Interviewer: The target is an Imm33 domain-containing immunity protein from the Terrabacteria group.

Target sequence: MTGSEIKRLISSNEGCIATDRITVDGCKVGFMYREEPYQNGNPDSGWRFMAGDEDDEYMNNAANHSVYQVNTICNYDSEIIPLLNSEPGIAYIRDENGRFIRDEEWETPKD

Starting minibinder: VLSDFRRLRQGLIIAVLLEAVVSGRDGQGDRLSPSLFLPTREELLREAERVLRELEKSPNPRVQRRAAEVRELIRRVREVMAQ

Predicted starting complex, target first:
Amino acid sequence: MTGSEIKRLISSNEGCIATDRITVDGCKVGFMYREEPYQNGNPDSGWRFMAGDEDDEYMNNAANHSVYQVNTICNYDSEIIPLLNSEPGIAYIRDENGRFIRDEEWETPKD
Amino acid sequence: VLSDFRRLRQGLIIAVLLEAVVSGRDGQGDRLSPSLFLPTREELLREAERVLRELEKSPNPRVQRRAAEVRELIRRVREVMAQ
Repeated sequence: MTGSEIKRLISSNEGCIATDRITVDGCKVGFMYREEPYQNGNPDSGWRFMAGDEDDEYMNNAANHSVYQVNTICNYDSEIIPLLNSEPGIAYIRDENGRFIRDEEWETPKD
Repeated sequence: VLSDFRRLRQGLIIAVLLEAVVSGRDGQGDRLSPSLFLPTREELLREAERVLRELEKSPNPRVQRRAAEVRELIRRVREVMAQ
């Protein structure tokens, strides 16, 4: 999707990181979490987006991630919009019906 | 264990930012420049060195592998800046 195809869906110009599964492969957001912004108040929202099917090898490869405006990810999956005002420390995962629910264990390590 | 999780997370983020500079992909298509998060490449390198020092504190082999990756990316970014 090019810049000329991206519509303004939210007013914020803050950035985020998303995996190529969403922006290159066309998957919907399956897991999203908000961590403390990398810089205080500008311009990182703290949001991180992934399809949810990425294995550890994929996720550990820096080349599979890029910086985007949050608005850009909204264009790929507009269902994230109602969740964007959540505070840092909050995560969402889709349930069996495809609806986002709070994932209260997102920081629990798997190893 | 939790500290190593956070180290790996910070290491991945900084690697994403460094990789964008090295590859020249920043600002292409709908991607944004790493400077959106860190205003200058000097600030990016300072933060990358801080993250590298944190990664180097852990004996965990996965954290050590991330440290080696970040160290190499820092070297490559410095080469790009020296041109």

All structures and effects on binding here are computational predictions, not measurements.

What happens with I13→Y and R25→I together in the binder?

Designer: I13, in helix 1, rests against target I17 and Y38, while loop residue R25 hydrogen-bonds to target S66. The pair is predicted to be tolerated without a gain, so the parent sequence, our best so far, stays. Y13 keeps target I17, reaches E35 and R48, and hydrogen-bonds to Y33, whereas I25 has no stable partner. Gain and loss may cancel.

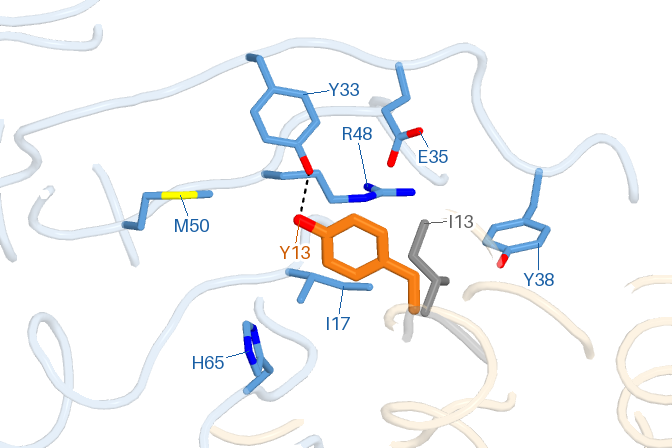
I13→Y, with the old side chain gray, the new one orange, and target residues including I17, Y33, E35 and R48 blue. These views use one predicted model apiece and draw its polar contacts as dashes; some don't hold up in repeat predictions, and the text doesn't count them.

Interviewer: What about E47→Y in helix 2?

Designer: E47 both lies against target Y38 and hydrogen-bonds to it. The variant is predicted to bind more weakly and is dropped. Tyrosine keeps the packing but loses the hydrogen bond, suggesting that the carboxylate matters as an acceptor.

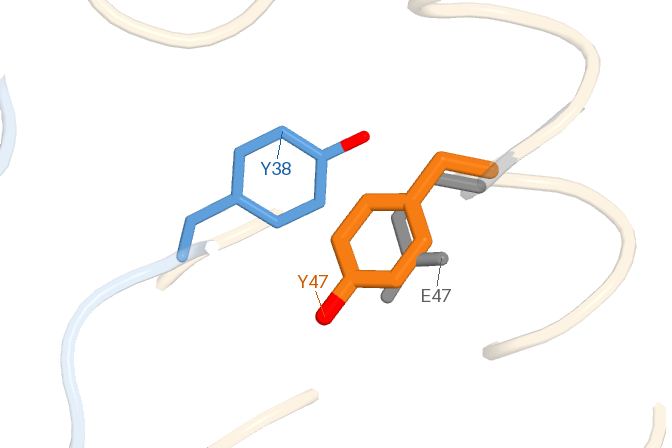
E47→Y beside target Y38.

Interviewer: And L32→F in the binder's loop?

Designer: L32 forms a backbone-to-backbone hydrogen bond with target V67 and contacts V67, Y68 and Q69. Predicted binding is about unchanged, so leucine stays. Phenylalanine only grazes target V67 and Y68, but new links may compensate: binder R6 forms a salt bridge with target D111, and binder R31 hydrogen-bonds to target Y68.

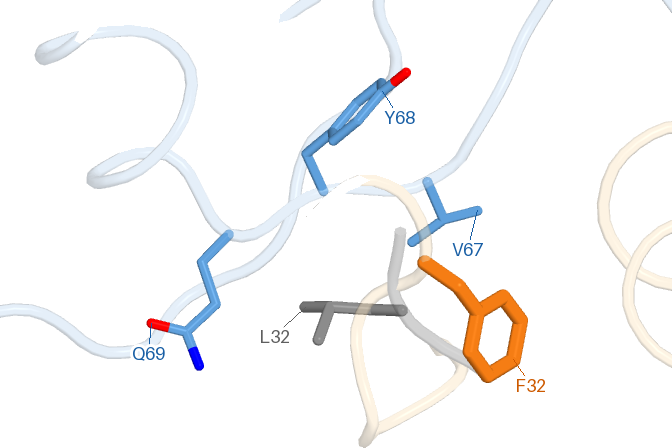
L32→F with target V67, Y68 and Q69.

Interviewer: How do E19→L and D30→M fare together?

Designer: E19, in helix 1, meets target A62 and A63. D30, in the loop, touches target Y68 and T72 and hydrogen-bonds to Y76. The modelled interaction gets far weaker, and neither mutation is kept. The binder cannot be placed reliably. Losing the Y76 bond may contribute, but the two effects cannot be separated.

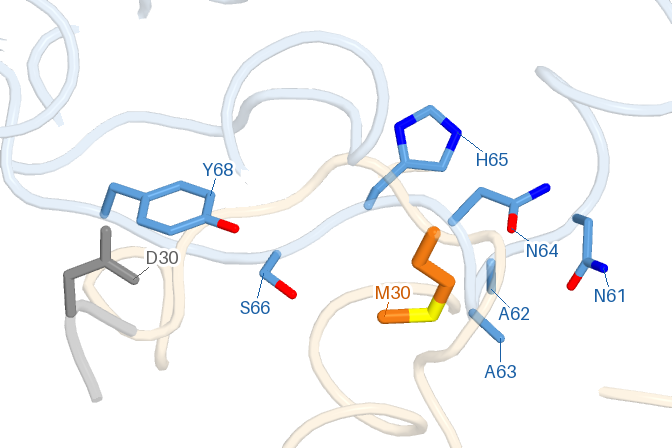
D30→M, overlaid on the parent sequence's pose, with target residues including H65, S66 and Y68.

Interviewer: What about L12→M with I14→K, both in helix 1?

Designer: L12 sits against target H65, and I14 just brushes target Y38. This variant underperforms badly in silico and is discarded. No dependable binding arrangement emerges. A charge replacing hydrophobic I14 might disturb the binder's own packing, though this pair alone cannot assign blame.

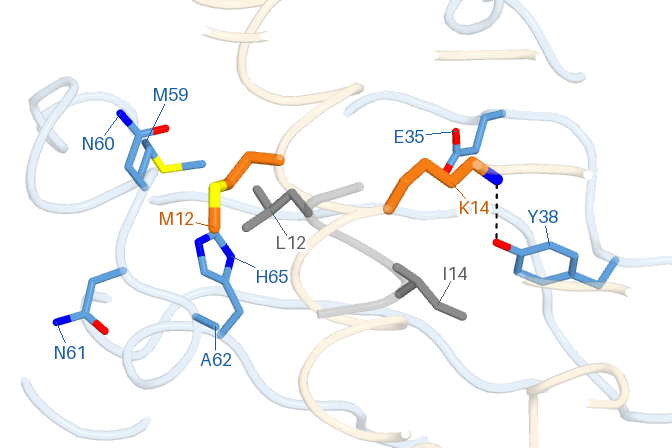
L12→M and I14→K with target residues including Y38, A62 and H65.

Interviewer: What does A15→Y do on that helix?

Designer: A15 makes only glancing contact with target A62. The predicted effect is strongly negative, so alanine remains. Tyrosine does press against A62, but binder R66 loses its hydrogen bond to the target's N60 backbone. The ring may be too bulky to preserve the surrounding fit.

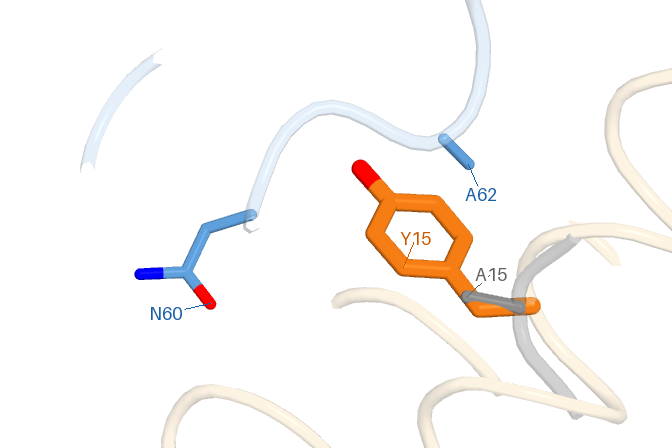
A15→Y near target N60 and A62.

Interviewer: And its neighbor, V16→I?

Designer: V16 nestles against target A62 and H65. The variant is predicted to bind more tightly and becomes the parent sequence. Isoleucine retains both contacts and reaches target I17, while binder D30 gains packing against target Y76. One extra methylene probably fills a hydrophobic gap while preserving valine's branched shape.

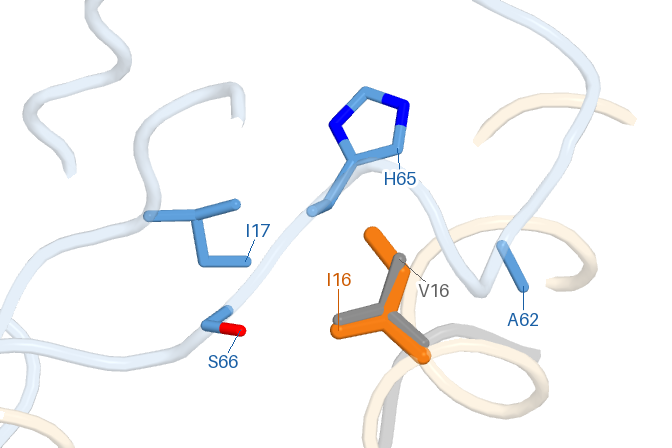
V16→I among target I17, A62, H65 and S66.

Interviewer: Suppose the loop takes R31→L and L32→V.

Designer: In the starting complex, R31 forms a salt bridge with target D20, hydrogen-bonds to S66 and leans on S66 and Y68. L32 lies along target V67 to Q69, bonded to the V67 backbone. The modelled interaction holds about level, and the pair is not adopted. L31 turns to target T2 and I6, V32 meets target S66 and Y68, and binder S33 takes over the V67 backbone bond. The loop seems to rearrange, offsetting lost hydrogen bonds from binder R25 and D30.

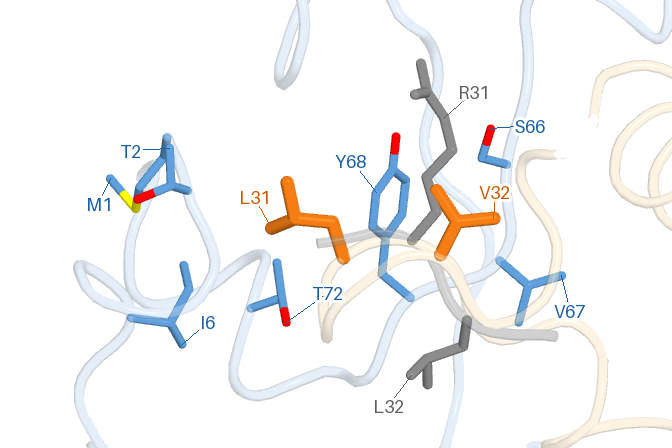
R31→L and L32→V with target residues including T2, I6, S66 and Y68.

Interviewer: What about L32→A alone?

Designer: Here too, leucine starts with its backbone bond to target V67 and contacts from V67 to Q69. The mutation is predicted to be advantageous and is carried forward. Alanine preserves the bond and the V67 and Y68 contacts, giving up Q69. A small side chain may let the backbones pair more comfortably, although the tolerance of phenylalanine argues against a simple size rule.

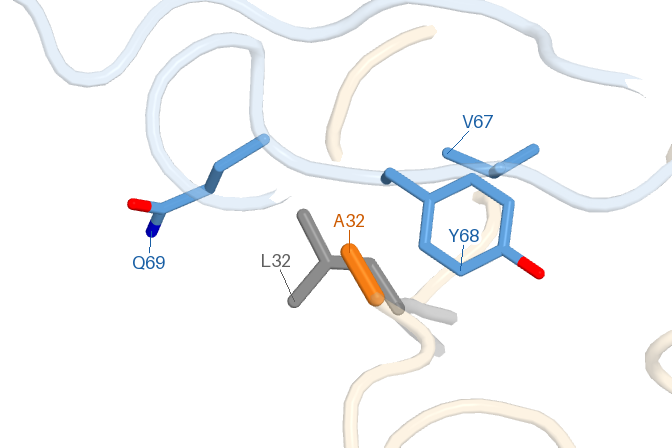
L32→A alongside target V67, Y68 and Q69.

Interviewer: Further along the loop, how does L36→F do?

Designer: L36 touches target P43 and V67. Predicted binding hardly moves, so the parent sequence stands. Phenylalanine contacts target E14, G15, P43 and Q69 and makes a backbone bond with D44, but binder F37 loses its backbone hydrogen bond to target N42. This looks like an even trade.

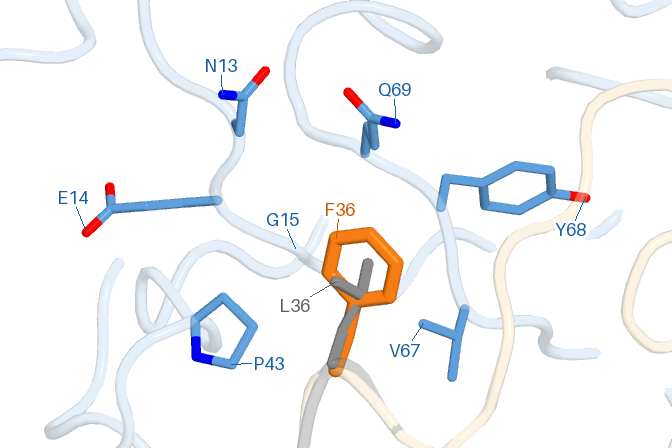
L36→F with target residues including E14, G15, P43 and Q69.

Interviewer: And L36→H?

Designer: It replaces the same leucine against target P43 and V67. The predicted effect is neutral, and leucine again stays. Histidine touches target E14, G15 and V67 and bonds to the G15 and D44 backbones, while binder F37 again loses its bond to target N42. New contacts here apparently come at the expense of existing ones.

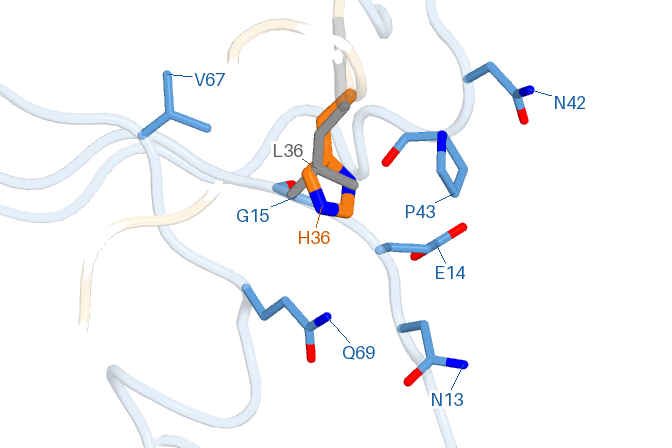
L36→H with target residues including E14, G15, N42 and V67.

Interviewer: Back in helix 1, what comes of L17→P?

Designer: L17 only skims target V67. The variant is predicted to bind far more weakly and is rejected. Its position on the target becomes uncertain. Proline lacks the amide hydrogen needed for helical bonding, so it probably distorts the helix that presents binder I13 and I16.

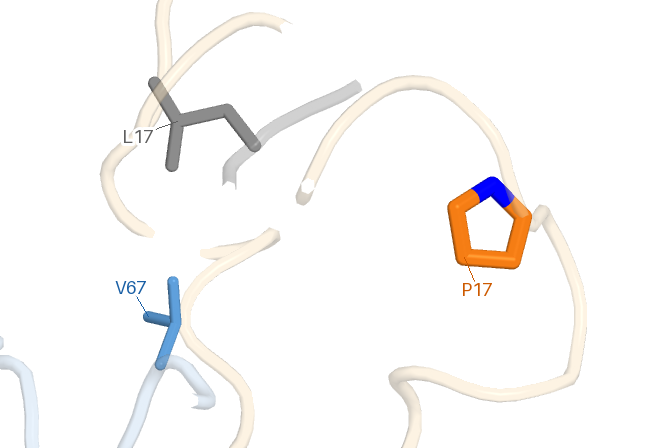
L17→P, overlaid on the parent sequence's pose, near target V67.

Interviewer: What about S33→M in the loop?

Designer: S33 has marginal contact with target V67. The modelled interaction gets weaker, so serine is retained. Methionine touches V67 just as lightly, and the contacts do not explain the decline.

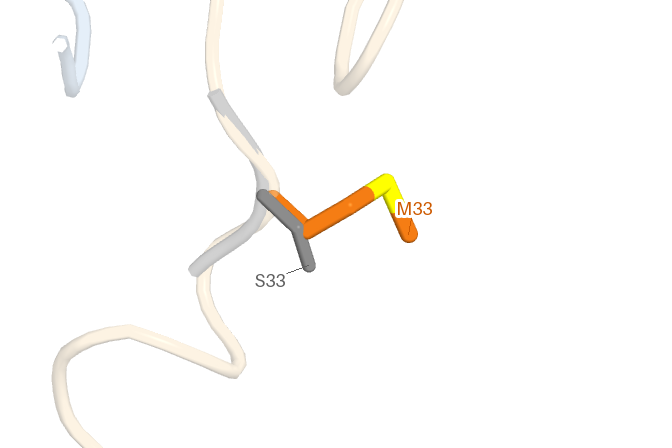
S33→M, with no target residue close enough to be drawn.

Interviewer: How does I14→K combined with R31→F fare?

Designer: I14 grazes target Y38, while R31 hydrogen-bonds to target S66 and rests on S66 and Y68. The combination is predicted to be severely damaging and is set aside. There is no reliable model of the complex. Both variants containing K14 behave this way, which casts suspicion on the lysine, although neither isolates it.

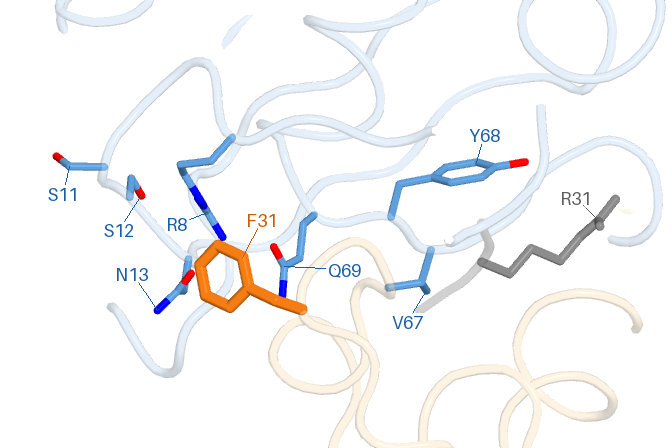
R31→F, overlaid on the parent sequence's pose, with target residues including V67, Y68 and Q69.

Interviewer: And F5→W, near the start of helix 1?

Designer: F5 lies against target P109. Tryptophan is predicted to be tolerated, with no advantage, and is not kept. It makes no lasting target contact, which suggests that aromatic packing here contributes little.

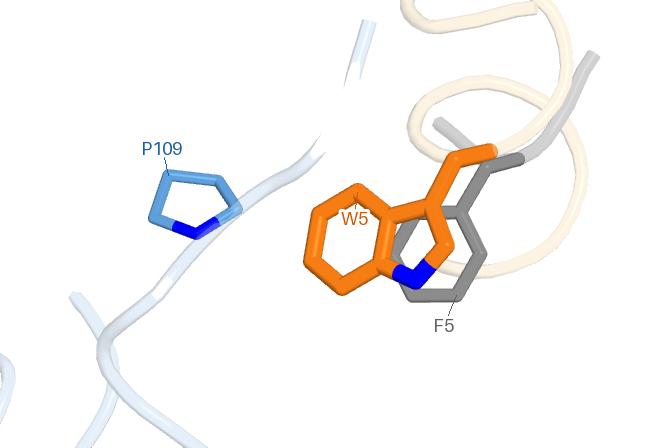
F5→W near target P109.

Interviewer: What does L12→M do by itself?

Designer: In the current parent sequence, L12 contacts target A62. The variant performs about equally in silico, so leucine remains. Methionine spreads across target N60, A62 and H65 without evident benefit. Its tolerance points further toward I14→K as the problem in their earlier pairing, although the parent sequence now differs.

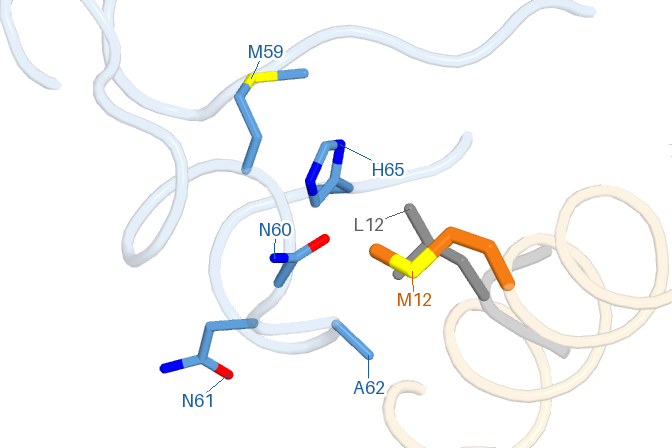
L12→M with target residues including N60, A62 and H65.

Interviewer: What about F5→E together with P34→V?

Designer: F5 rests on target P109, and loop residue P34 has no consistent target partner. The modelled interaction gets stronger, and both mutations enter the parent sequence. E5 still meets P109, and V34 brushes target V67. Binder R9 gains contact with target P109, and binder E19 with target A62. Glutamate may suit the neighborhood of target K110, or removing proline may relax the loop, but neither mutation can take the credit alone.

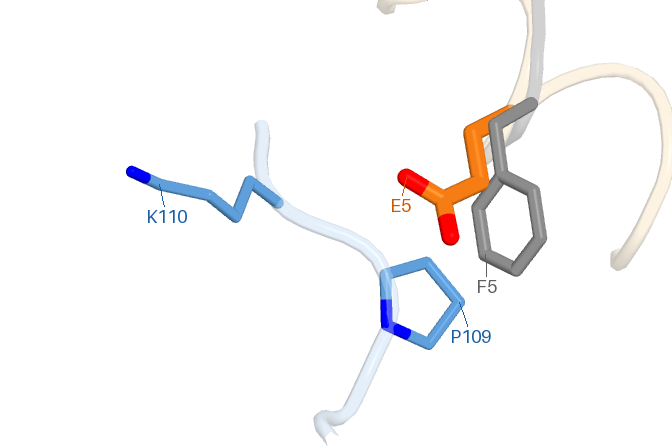
F5→E beside target P109 and K110.

Interviewer: In helix 2, what is the effect of R50→V?

Designer: R50 scarcely reaches target Y38. Predicted binding is essentially the same, and arginine stays. Valine makes no regular target contact, consistent with a peripheral position.

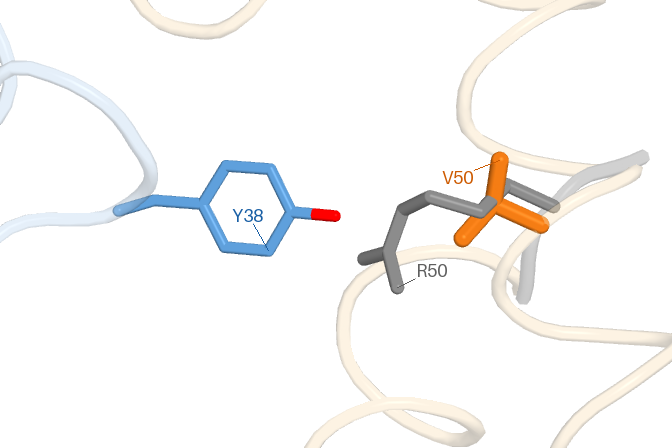
R50→V near target Y38.

Interviewer: And F37→L in the loop?

Designer: F37 sits among target C16, I17, Y38, D44, R48 and V67. The variant underperforms in silico, so phenylalanine is retained. Leucine keeps target I17, D44 and V67 and adds a backbone hydrogen bond to N42, but loses the other contacts, and binder I16 separates from target I17. The broad aromatic ring probably fills this site more completely.

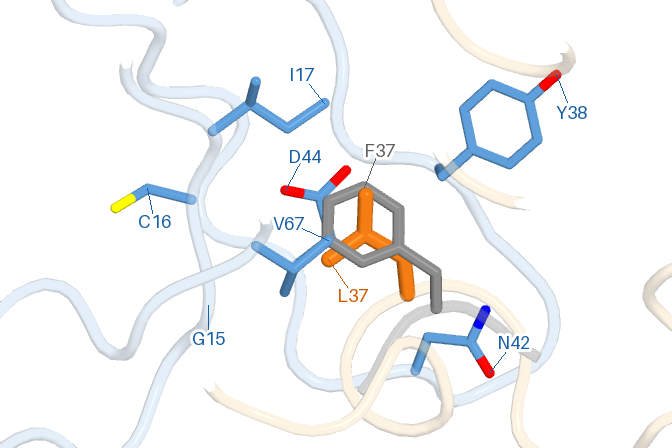
F37→L with target residues including C16, I17, Y38, D44 and V67.

Interviewer: Which design comes out best overall?

Designer: The one carrying V16→I, L32→A, F5→E and P34→V, which is predicted to bind far more tightly than the start.

Its sequence: VLSDERRLRQGLIIAILLEAVVSGRDGQGDRASVSLFLPTREELLREAERVLRELEKSPNPRVQRRAAEVRELIRRVREVMAQ

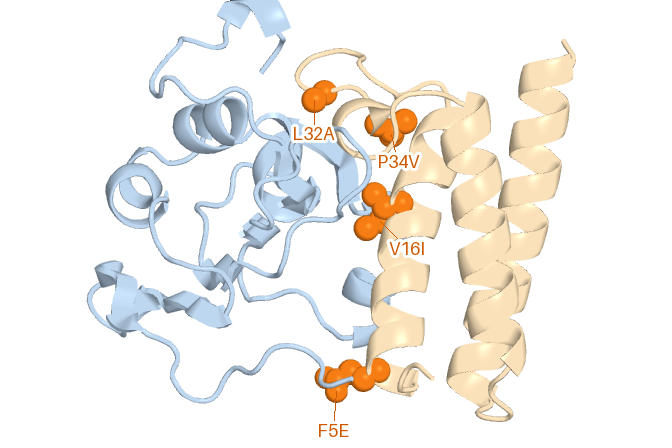
The whole final complex, with the target pale blue, the binder pale orange, and side chains that differ from the start as orange spheres.

Interviewer: What does this target want from a binder?

Designer: The predictions favor a hydrophobic cluster around target I17, built from binder I13, isoleucine at 16 and an aromatic ring at 37. They also favor a loop whose backbone pairs with target V67, with alanine the best residue tried at 32. Glutamate at 5 and valine at 34 are supported only as a pair.

Polar contacts surround this center. A hydrogen-bond acceptor at binder 47, facing target Y38, has the most direct support. The final model also links binder D30 to target Y76, binder R31 to target S66 and binder R66 to the target's N60 backbone, while binder R6 and R9 form salt bridges with target D111 and E35, respectively.

Extra contacts from binder positions 12 and 36 bring no predicted gain. The predictions argue against proline within helix 1, a bulky ring at 15, methionine at 33, leucine at 37 and tyrosine at 47. With less certainty about the individual cause, they also disfavor lysine at 14 and making both E19 and D30 hydrophobic.